# A minibinder against a SnoaL-like protein from Parvularculaceae

The binder covered a surface of the target where a helix lies beside several strands, presenting aromatic side chains among charged and polar ones. The target was a SnoaL-like domain-containing protein from Parvularculaceae, and the binder was a helical miniprotein of 66 residues. All structures and outcomes here were computed by a structure prediction model, not measured, and real binding may differ.

Target sequence: MCSSRRSRRSKSPNGANGSARSKGTPMRRFAIFFVSIFILAACSPDAERNGPPPAAGDNVNVVTGLMAAFNDHDADRMRDYWHPDVTWIELSGEQASTVTTSAQQLHDELVAYFEAYPTVSSSLENITVNGNYVTAVERPVWQEAGERMSQSSIVVYEIIDGKVKRFWYYPPQ

Starting binder: MLLTPEEVKAMSDEALEEAIEELEEEMREAREAARANAGGDPGYSQYDMMLLVMLKRRLAKNRAAA

Folding the sequences together gives this model.
């Protein structure tokens, strides 16, 4: 029972479309405001206060930065994107299984993974953001015995304070 | 198959060998099924790949310590 079903689980969530990034508010044009704007730009407050929550684009940048580190096989840099207690969860039907529960654990497994699969790389398709959650279809590619392999999985990342707190892989389709 | 690193660490060498064989066979079957489906993708994940690495690494570590 569990062994064959467990081997077929752990795939990704769906995505609706690409990221819904909004640009900042358009600048109003005034003939004489050039000097005033220069003074305001020199006094940014965001370094000295808790500003508003990060924009949805900032959370996408966390996930795409994490993927870039993965593609460089740089587990140390990947760790910069995780909370210390980052949690990896595999979904199978109605069950959720916790695979790792710390950044140290995940880092060490990734070091071994990159050594075993030196050709692996991955991409995120159909990235969608909703608040603290970033979802995508992830498509890894690798070589095995000279054969090009690929797979797709739906993944959901939870981003808290600019770092991945946990992520889920949904069942394969 | 879903196993945590702690669960893998607690497995006997015999259990590790059995899990490796089972996982390799399932991955082989998935590759064969994908080829039969005009080169479609195999039905295993990066988790399955990482688990195989975990199991093999643990078995090797146990044998080096013996």

Each design made two edits to the parent, meaning the best binder up to that point.

## The binder's central loop and amino terminus

The first design combined Met1→Tyr and Ser45→Gln. Met1 had no stable contact, and Ser45 only grazed target Gln151. The calculation strongly disfavored the pair. Neither new side chain found a partner, the binder shifted, and its Asp41 lost hold of target Ser150. Glutamine may have been awkward in this loop, though the edits were not separated.

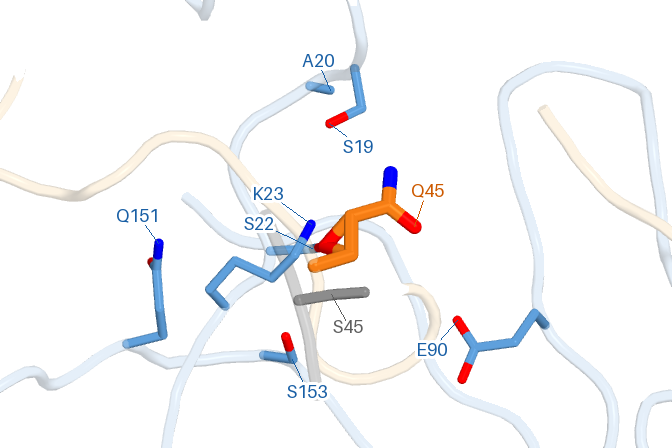
Ser45→Gln near target Glu90 and Gln151, with the old side chain gray, the new one orange and target residues blue. The close-ups each come from a single predicted structure, whose polar contacts are dashed; a bond that most other predictions lack is treated as absent in the text.

Tyr44→Lys came with Ser45→Ala. Tyr44 had rested against target Trp142 and hydrogen-bonded to target Glu144, while Ser45 made only its light contact. This design ranked far worse, and the binder could not be placed reliably. Losing the contact between aromatic rings is one plausible cause.

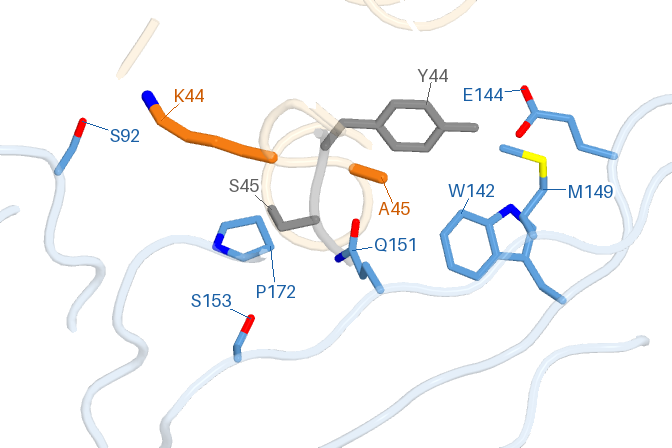
Tyr44→Lys and Ser45→Ala, with target Trp142, Glu144 and Gln151.

Glu6→Asp shortened a side chain hydrogen-bonded to target Gln105, and Asp41→Glu lengthened one lying on target Ser150 and Gln151. The design came out ahead in the prediction and became the parent. Asp6 scarcely reached Gln105, but Glu41 kept the old contacts and added a salt bridge to target Arg139. The extra methylene probably brought the carboxylate within range.

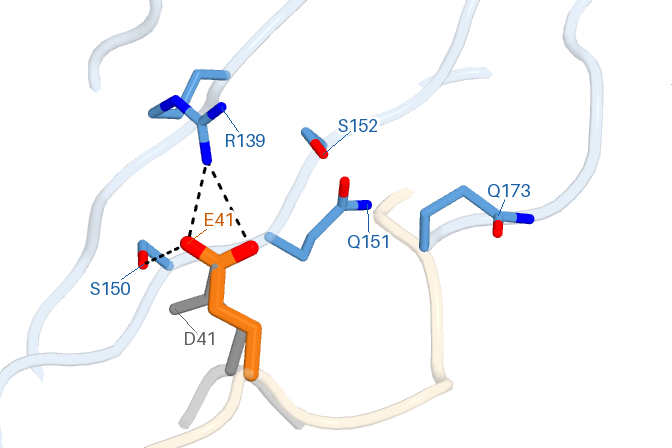
Asp41→Glu, with target Arg139, Ser150 and Gln151.

## The third helix and the target's aromatic patch

Arg35→Lys altered a salt-bridge partner of target Glu147, while Tyr47→Gly removed a ring lying across target Trp88, Glu90 and Val99. The design ranked about level, so the parent stayed. Lys35 kept the bridge, and Gly47 made little contact. The binder shifted and its Arg57 paired with target Glu109, which may have offset the missing ring.

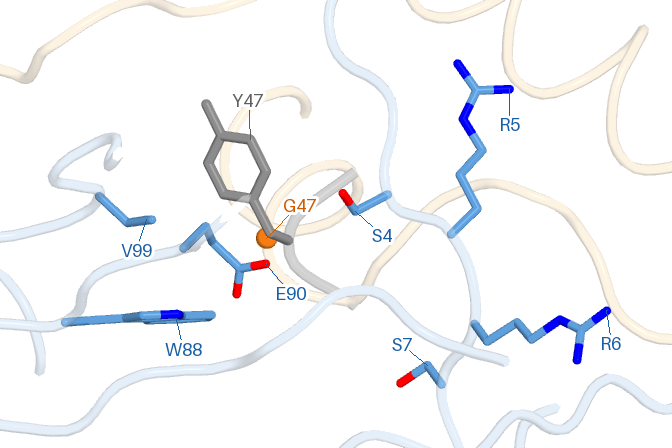
Tyr47→Gly, with target Trp88, Glu90 and Val99.

Next came Gln46→Met and Arg57→Phe. Gln46 had hydrogen-bonded to target Tyr113 and Glu138 and leaned on target Pro140; Arg57 had touched target Ala112 and paired with target Glu115. The design came out far behind. Met46 kept only packing against Tyr113, Phe57 merely brushed Ala112, and the binder moved. Both edits removed polar interactions, so either could have contributed.

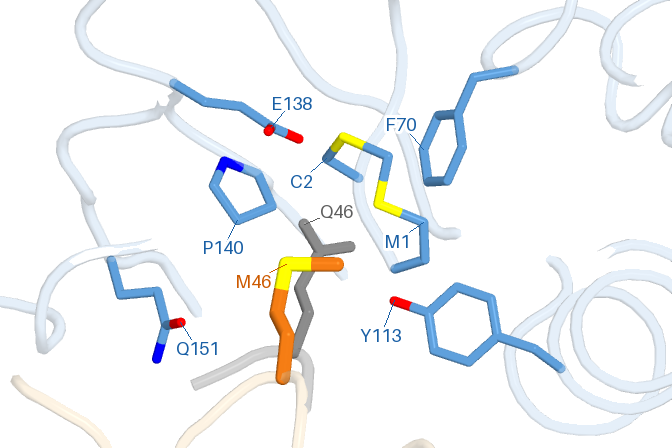
Gln46→Met, with target Tyr113, Glu138 and Pro140.

Gln46→Trp replaced the same hydrogen-bonding amide, alongside Leu51→Gln at a position without lasting target contact. This pair was heavily disfavored. Gln51 stayed unengaged, while Trp46 settled against target Trp88, Leu110, Tyr113 and Tyr169 with the binder displaced. Broader hydrophobic contact apparently did not make up for the hydrogen bonds.

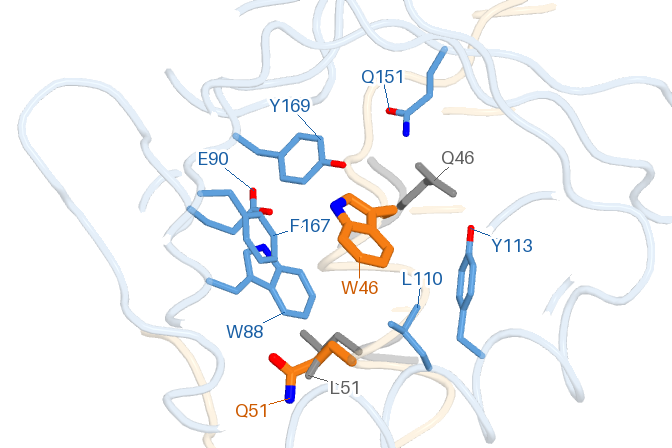
Gln46→Trp and Leu51→Gln, with target Trp88, Leu110, Tyr113 and Tyr169.

## The target's carboxyl end and flanking strands

Glu26→Phe changed a second-helix residue that had no steady partner, and Gly43→Lys gave a side chain to a loop position skimming target Pro172. The calculation favored this design, and both edits were carried forward. Lys43 lay against target Gln173, while Phe26 stayed off the interface. Binder Arg31 and Tyr44 lost their polar links to target Glu144, suggesting that these were dispensable. The lysine contact may have helped, but an effect of Phe26 on the binder's own fold cannot be excluded.

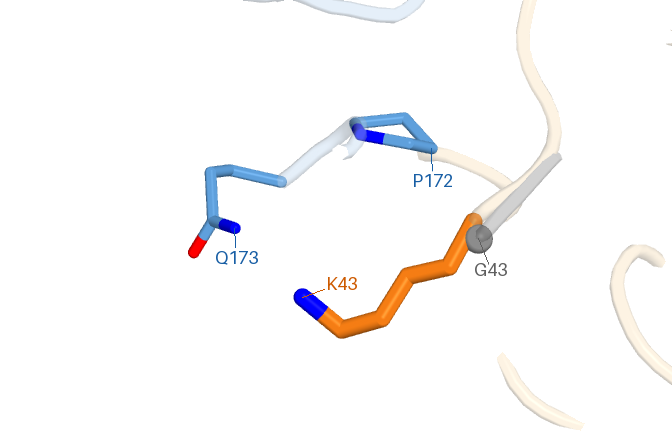
Gly43→Lys, with target Pro172 and Gln173.

Thr4→Ser and Tyr44→Phe each trimmed a small group. Thr4 had touched target Val99, and Tyr44 had met target Trp142 with its ring and target Gln151 through a backbone hydrogen bond. The ranking was essentially unchanged, and the parent was retained. Ser4 made weaker contact, but Phe44 preserved both interactions, so the tyrosine hydroxyl appeared unnecessary.

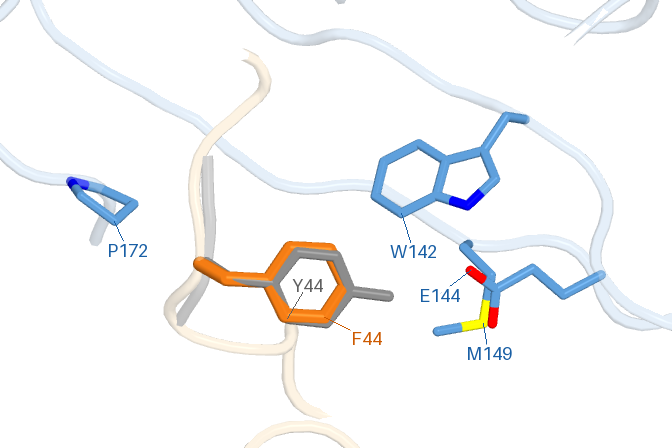
Tyr44→Phe, with target Trp142, Glu144 and Met149.

Leu2→Val shortened a residue resting on target Glu90 and Ser97, and Tyr44→Arg replaced the ring beside target Trp142. The design ranked worse. Val2 kept only Ser97. Arg44 still lay on Trp142 and gained a salt bridge to target Glu144, but binder Glu41 lost its polar bonds to target Arg139 and Ser150. The new charge pair may have come at the expense of the loop's other attachments.

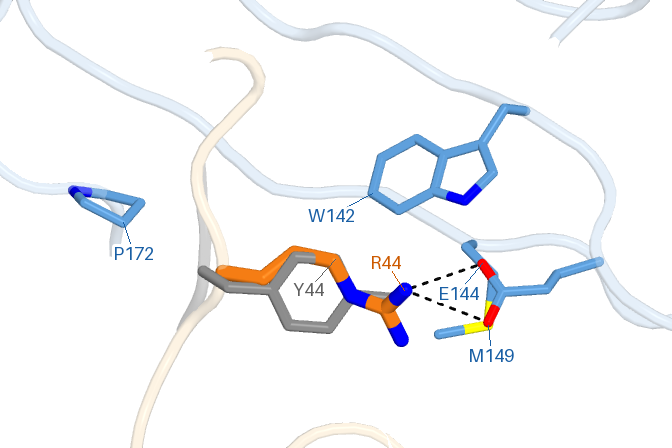
Tyr44→Arg, with target Trp142 and Glu144.

Leu2→Val was then paired with Arg35→Leu, which removed the charge facing target Glu147. The result was roughly a tie, and neither edit was kept. Val2 touched target Ser97 and Val99, and Leu35 hardly reached Glu147. That salt bridge seemed expendable, and the tolerance of valine here pointed to Arg44 as the likelier problem in the preceding design.

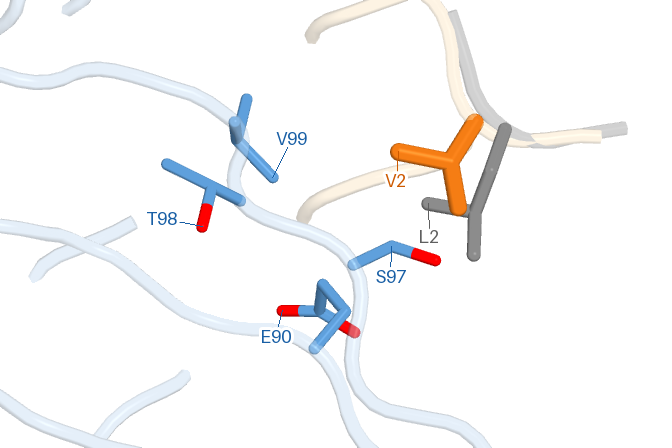
Leu2→Val, with target Glu90, Ser97 and Val99.

## The third helix and the loop leading into it

Gln46→Tyr and Tyr47→Asp changed neighbors, the first bonded to target Tyr113 and Glu138 and the second spread over target Trp88, Glu90 and Val99. The prediction put this design far behind. Tyr46 touched target Ile32, Trp88 and Tyr113 without the former hydrogen bonds, and Asp47 sat close to the negatively charged Glu90. Repulsion probably compounded the loss of the amide.

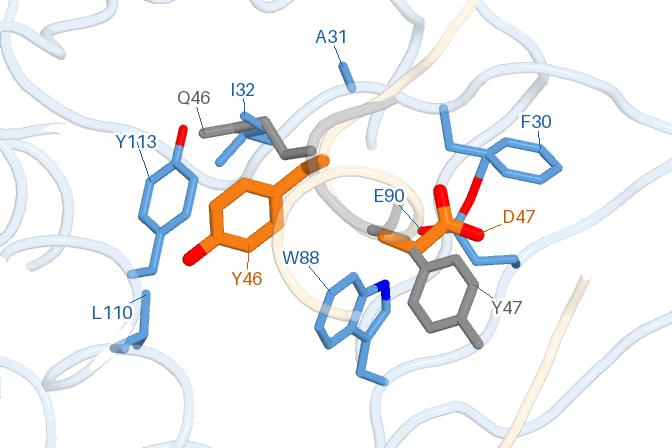
Gln46→Tyr and Tyr47→Asp near target Trp88, Glu90 and Tyr113, with the old binder laid onto the new pose.

Lys43→His changed the contact with target Gln173, while Met50→Gln changed a side chain nestled among target Trp88, Glu109, Leu110 and Tyr113. The calculation disfavored the combination. His43 only grazed the target's end, and Gln50 hydrogen-bonded to Glu109 but lost Leu110. This largely hydrophobic site may suit methionine better than an amide, although the looser contact at position 43 could also have mattered.

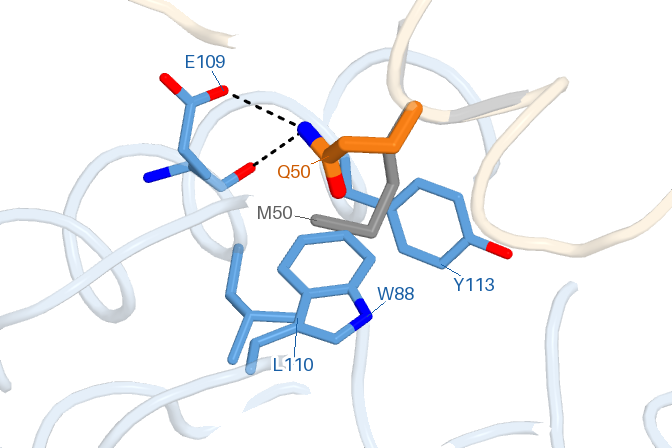
Met50→Gln, with target Trp88, Glu109, Leu110 and Tyr113.

Glu41→His replaced the partner of target Arg139, and Ser45→Met enlarged a residue that, in this parent, touched target Pro172. The design ranked much worse. His41 still hydrogen-bonded to target Ser150 but formed no salt bridge. Met45 reached target Pro171 and Pro172, while binder Tyr44 lost its backbone bond to target Gln151. Both the missing charge and a distorted loop were plausible causes.

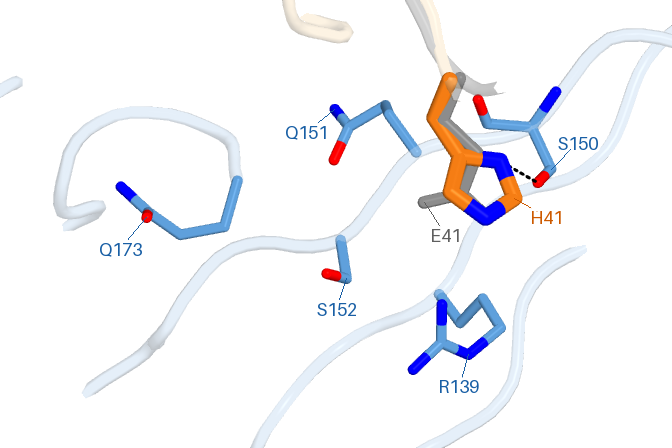
Glu41→His, with target Arg139, Ser150 and Gln151.

Gln46→Tyr again replaced the amide bonded to target Tyr113 and Glu138, now with Arg57→Asn at the contact with target Ala112. It was strongly disfavored. Tyr46 lay among target Phe70, Tyr113 and Tyr169, and Asn57 made only glancing contact. With binder Tyr47 intact this time, the lost hydrogen bonds stood out as the feature shared by every replacement of Gln46.

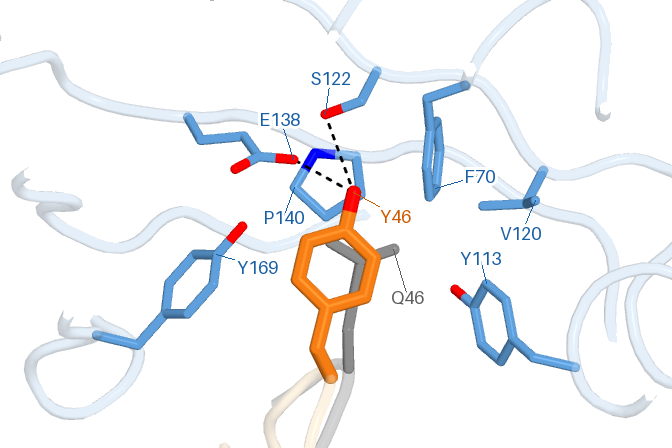
Gln46→Tyr, with target Phe70, Tyr113, Glu138 and Tyr169.

Glu41→Ala and Lys43→Gln neutralized two loop residues, one bound to target Arg139 and Ser150, the other touching target Gln173. This design came out behind. Ala41 retained only packing against target Gln151, and Gln43 scarcely met Gln173. The result fit the idea that these loop contacts were useful, without showing which counted more.

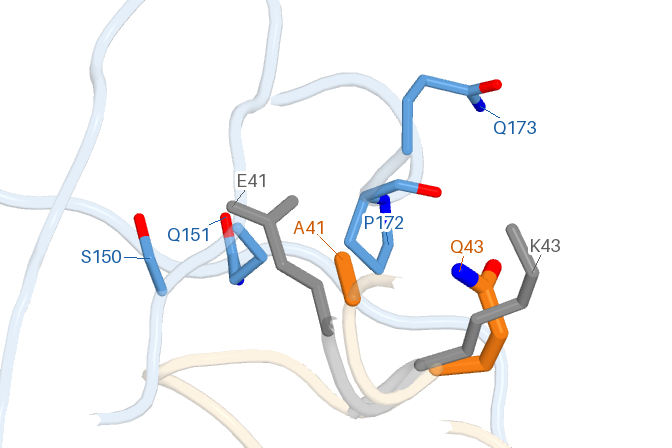
Glu41→Ala and Lys43→Gln near target Ser150, Gln151 and Gln173, with the old binder laid onto the new pose.

Tyr47→Val shrank the side chain over target Trp88, Glu90 and Val99, and Met54→Gln made a residue lying on target Glu109 polar. The pair ranked below the parent. Val47 kept the same neighbors and Gln54 hydrogen-bonded to Glu109, but the binder shifted and its amino-terminal contacts rearranged. Since glycine had been tolerated at position 47, loss of the ring alone was an unlikely explanation; valine's branching or the edit at 54 may have been responsible.

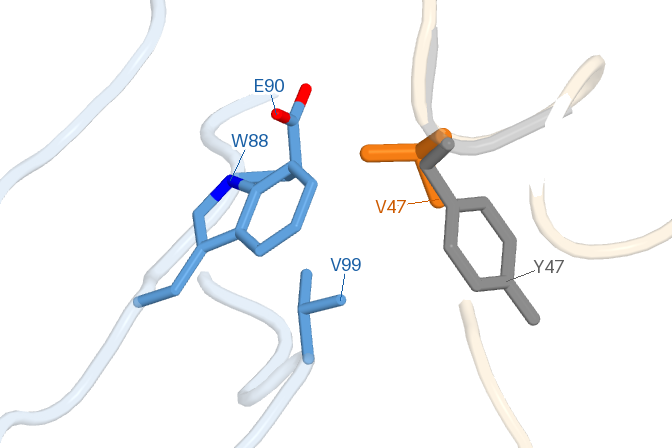
Tyr47→Val near target Trp88, Glu90 and Val99, with the old binder laid onto the new pose.

Tyr44→His put a smaller ring at the contact with target Trp142, and Arg57→Trp put a bulky one at the contact with target Ala112. The design was disfavored. His44 preserved the tyrosine's interactions, whereas Trp57 found no stable partner. The binder moved, and its Pro5 left target Thr100 and Glu109. The contacts cast more suspicion on Trp57, though histidine was not cleared.

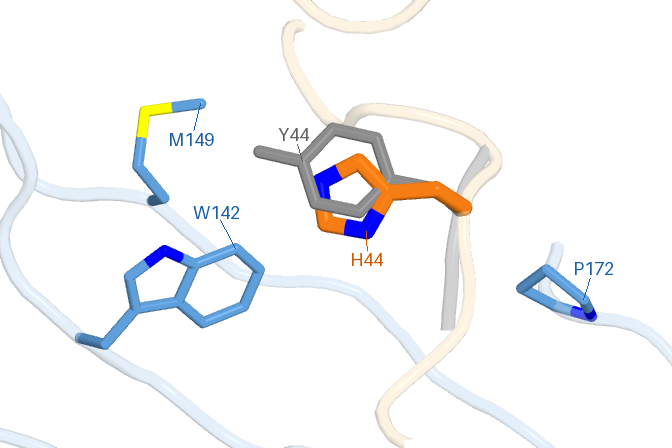
Tyr44→His, with target Trp142, Met149 and Pro172.

Glu41→Asn removed the charge paired with target Arg139, and Arg57→Phe replaced the side chain on target Ala112. The design fell behind in the prediction. Asn41 stayed on target Ser150 and Gln151 and bonded to the backbone of target Gln173, while Phe57 lost contact and the binder shifted. A neutral hydrogen bond may have been a poor substitute for the salt bridge, but Phe57 could share the blame.

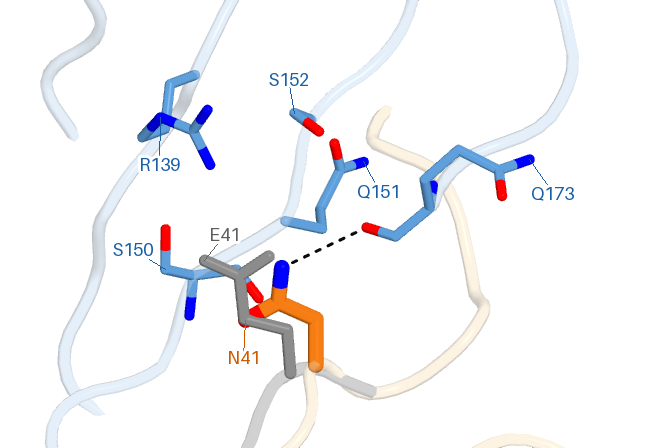
Glu41→Asn, with target Arg139, Ser150 and Gln173.

## The whole interface

The best design overall carried Glu6→Asp, Glu26→Phe, Asp41→Glu and Gly43→Lys. It ranked better than the starting binder, and its interface was predicted with confidence.

Final binder: MLLTPDEVKAMSDEALEEAIEELEEFMREAREAARANAGGEPKYSQYDMMLLVMLKRRLAKNRAAA

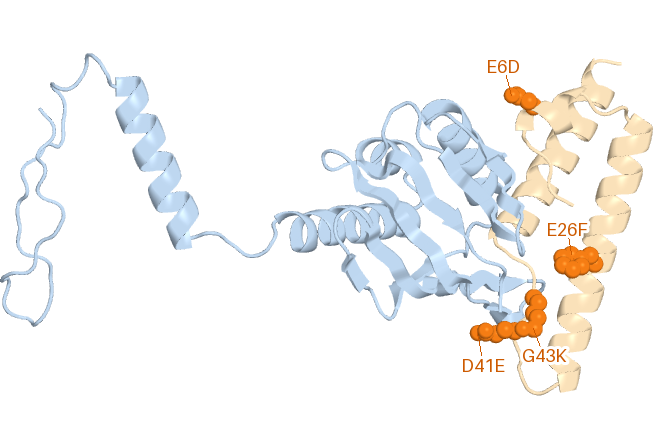
The final complex, with the target pale blue, the binder pale orange and side chains that differ from the start as orange spheres.

The predictions favored a third helix with glutamine at 46, hydrogen-bonded to target Tyr113 and Glu138, and methionine at 50 against target Trp88 and Leu110. Binder Met49 and Val53 extended this hydrophobic face and Pro5 added a separate foothold, though none of the three was varied. Designs that replaced Arg57 or Met54 ranked worse, always in company with another edit.

In the binder's loop, the predictions favored glutamate at 41, long enough to reach target Arg139, with lysine at 43, tyrosine or phenylalanine at 44 against target Trp142, and serine at 45. Positions 2, 4 and 35 accepted the substitutions tried in at least one design, and 47 accepted glycine. The calculation argued against hydrophobic or aromatic residues at 46, uncharged residues at 41, positive charge at 44 and, less certainly, an acid at 47 beside target Glu90. New contacts generally did not pay when they cost the polar bonds made by Glu41 or Gln46.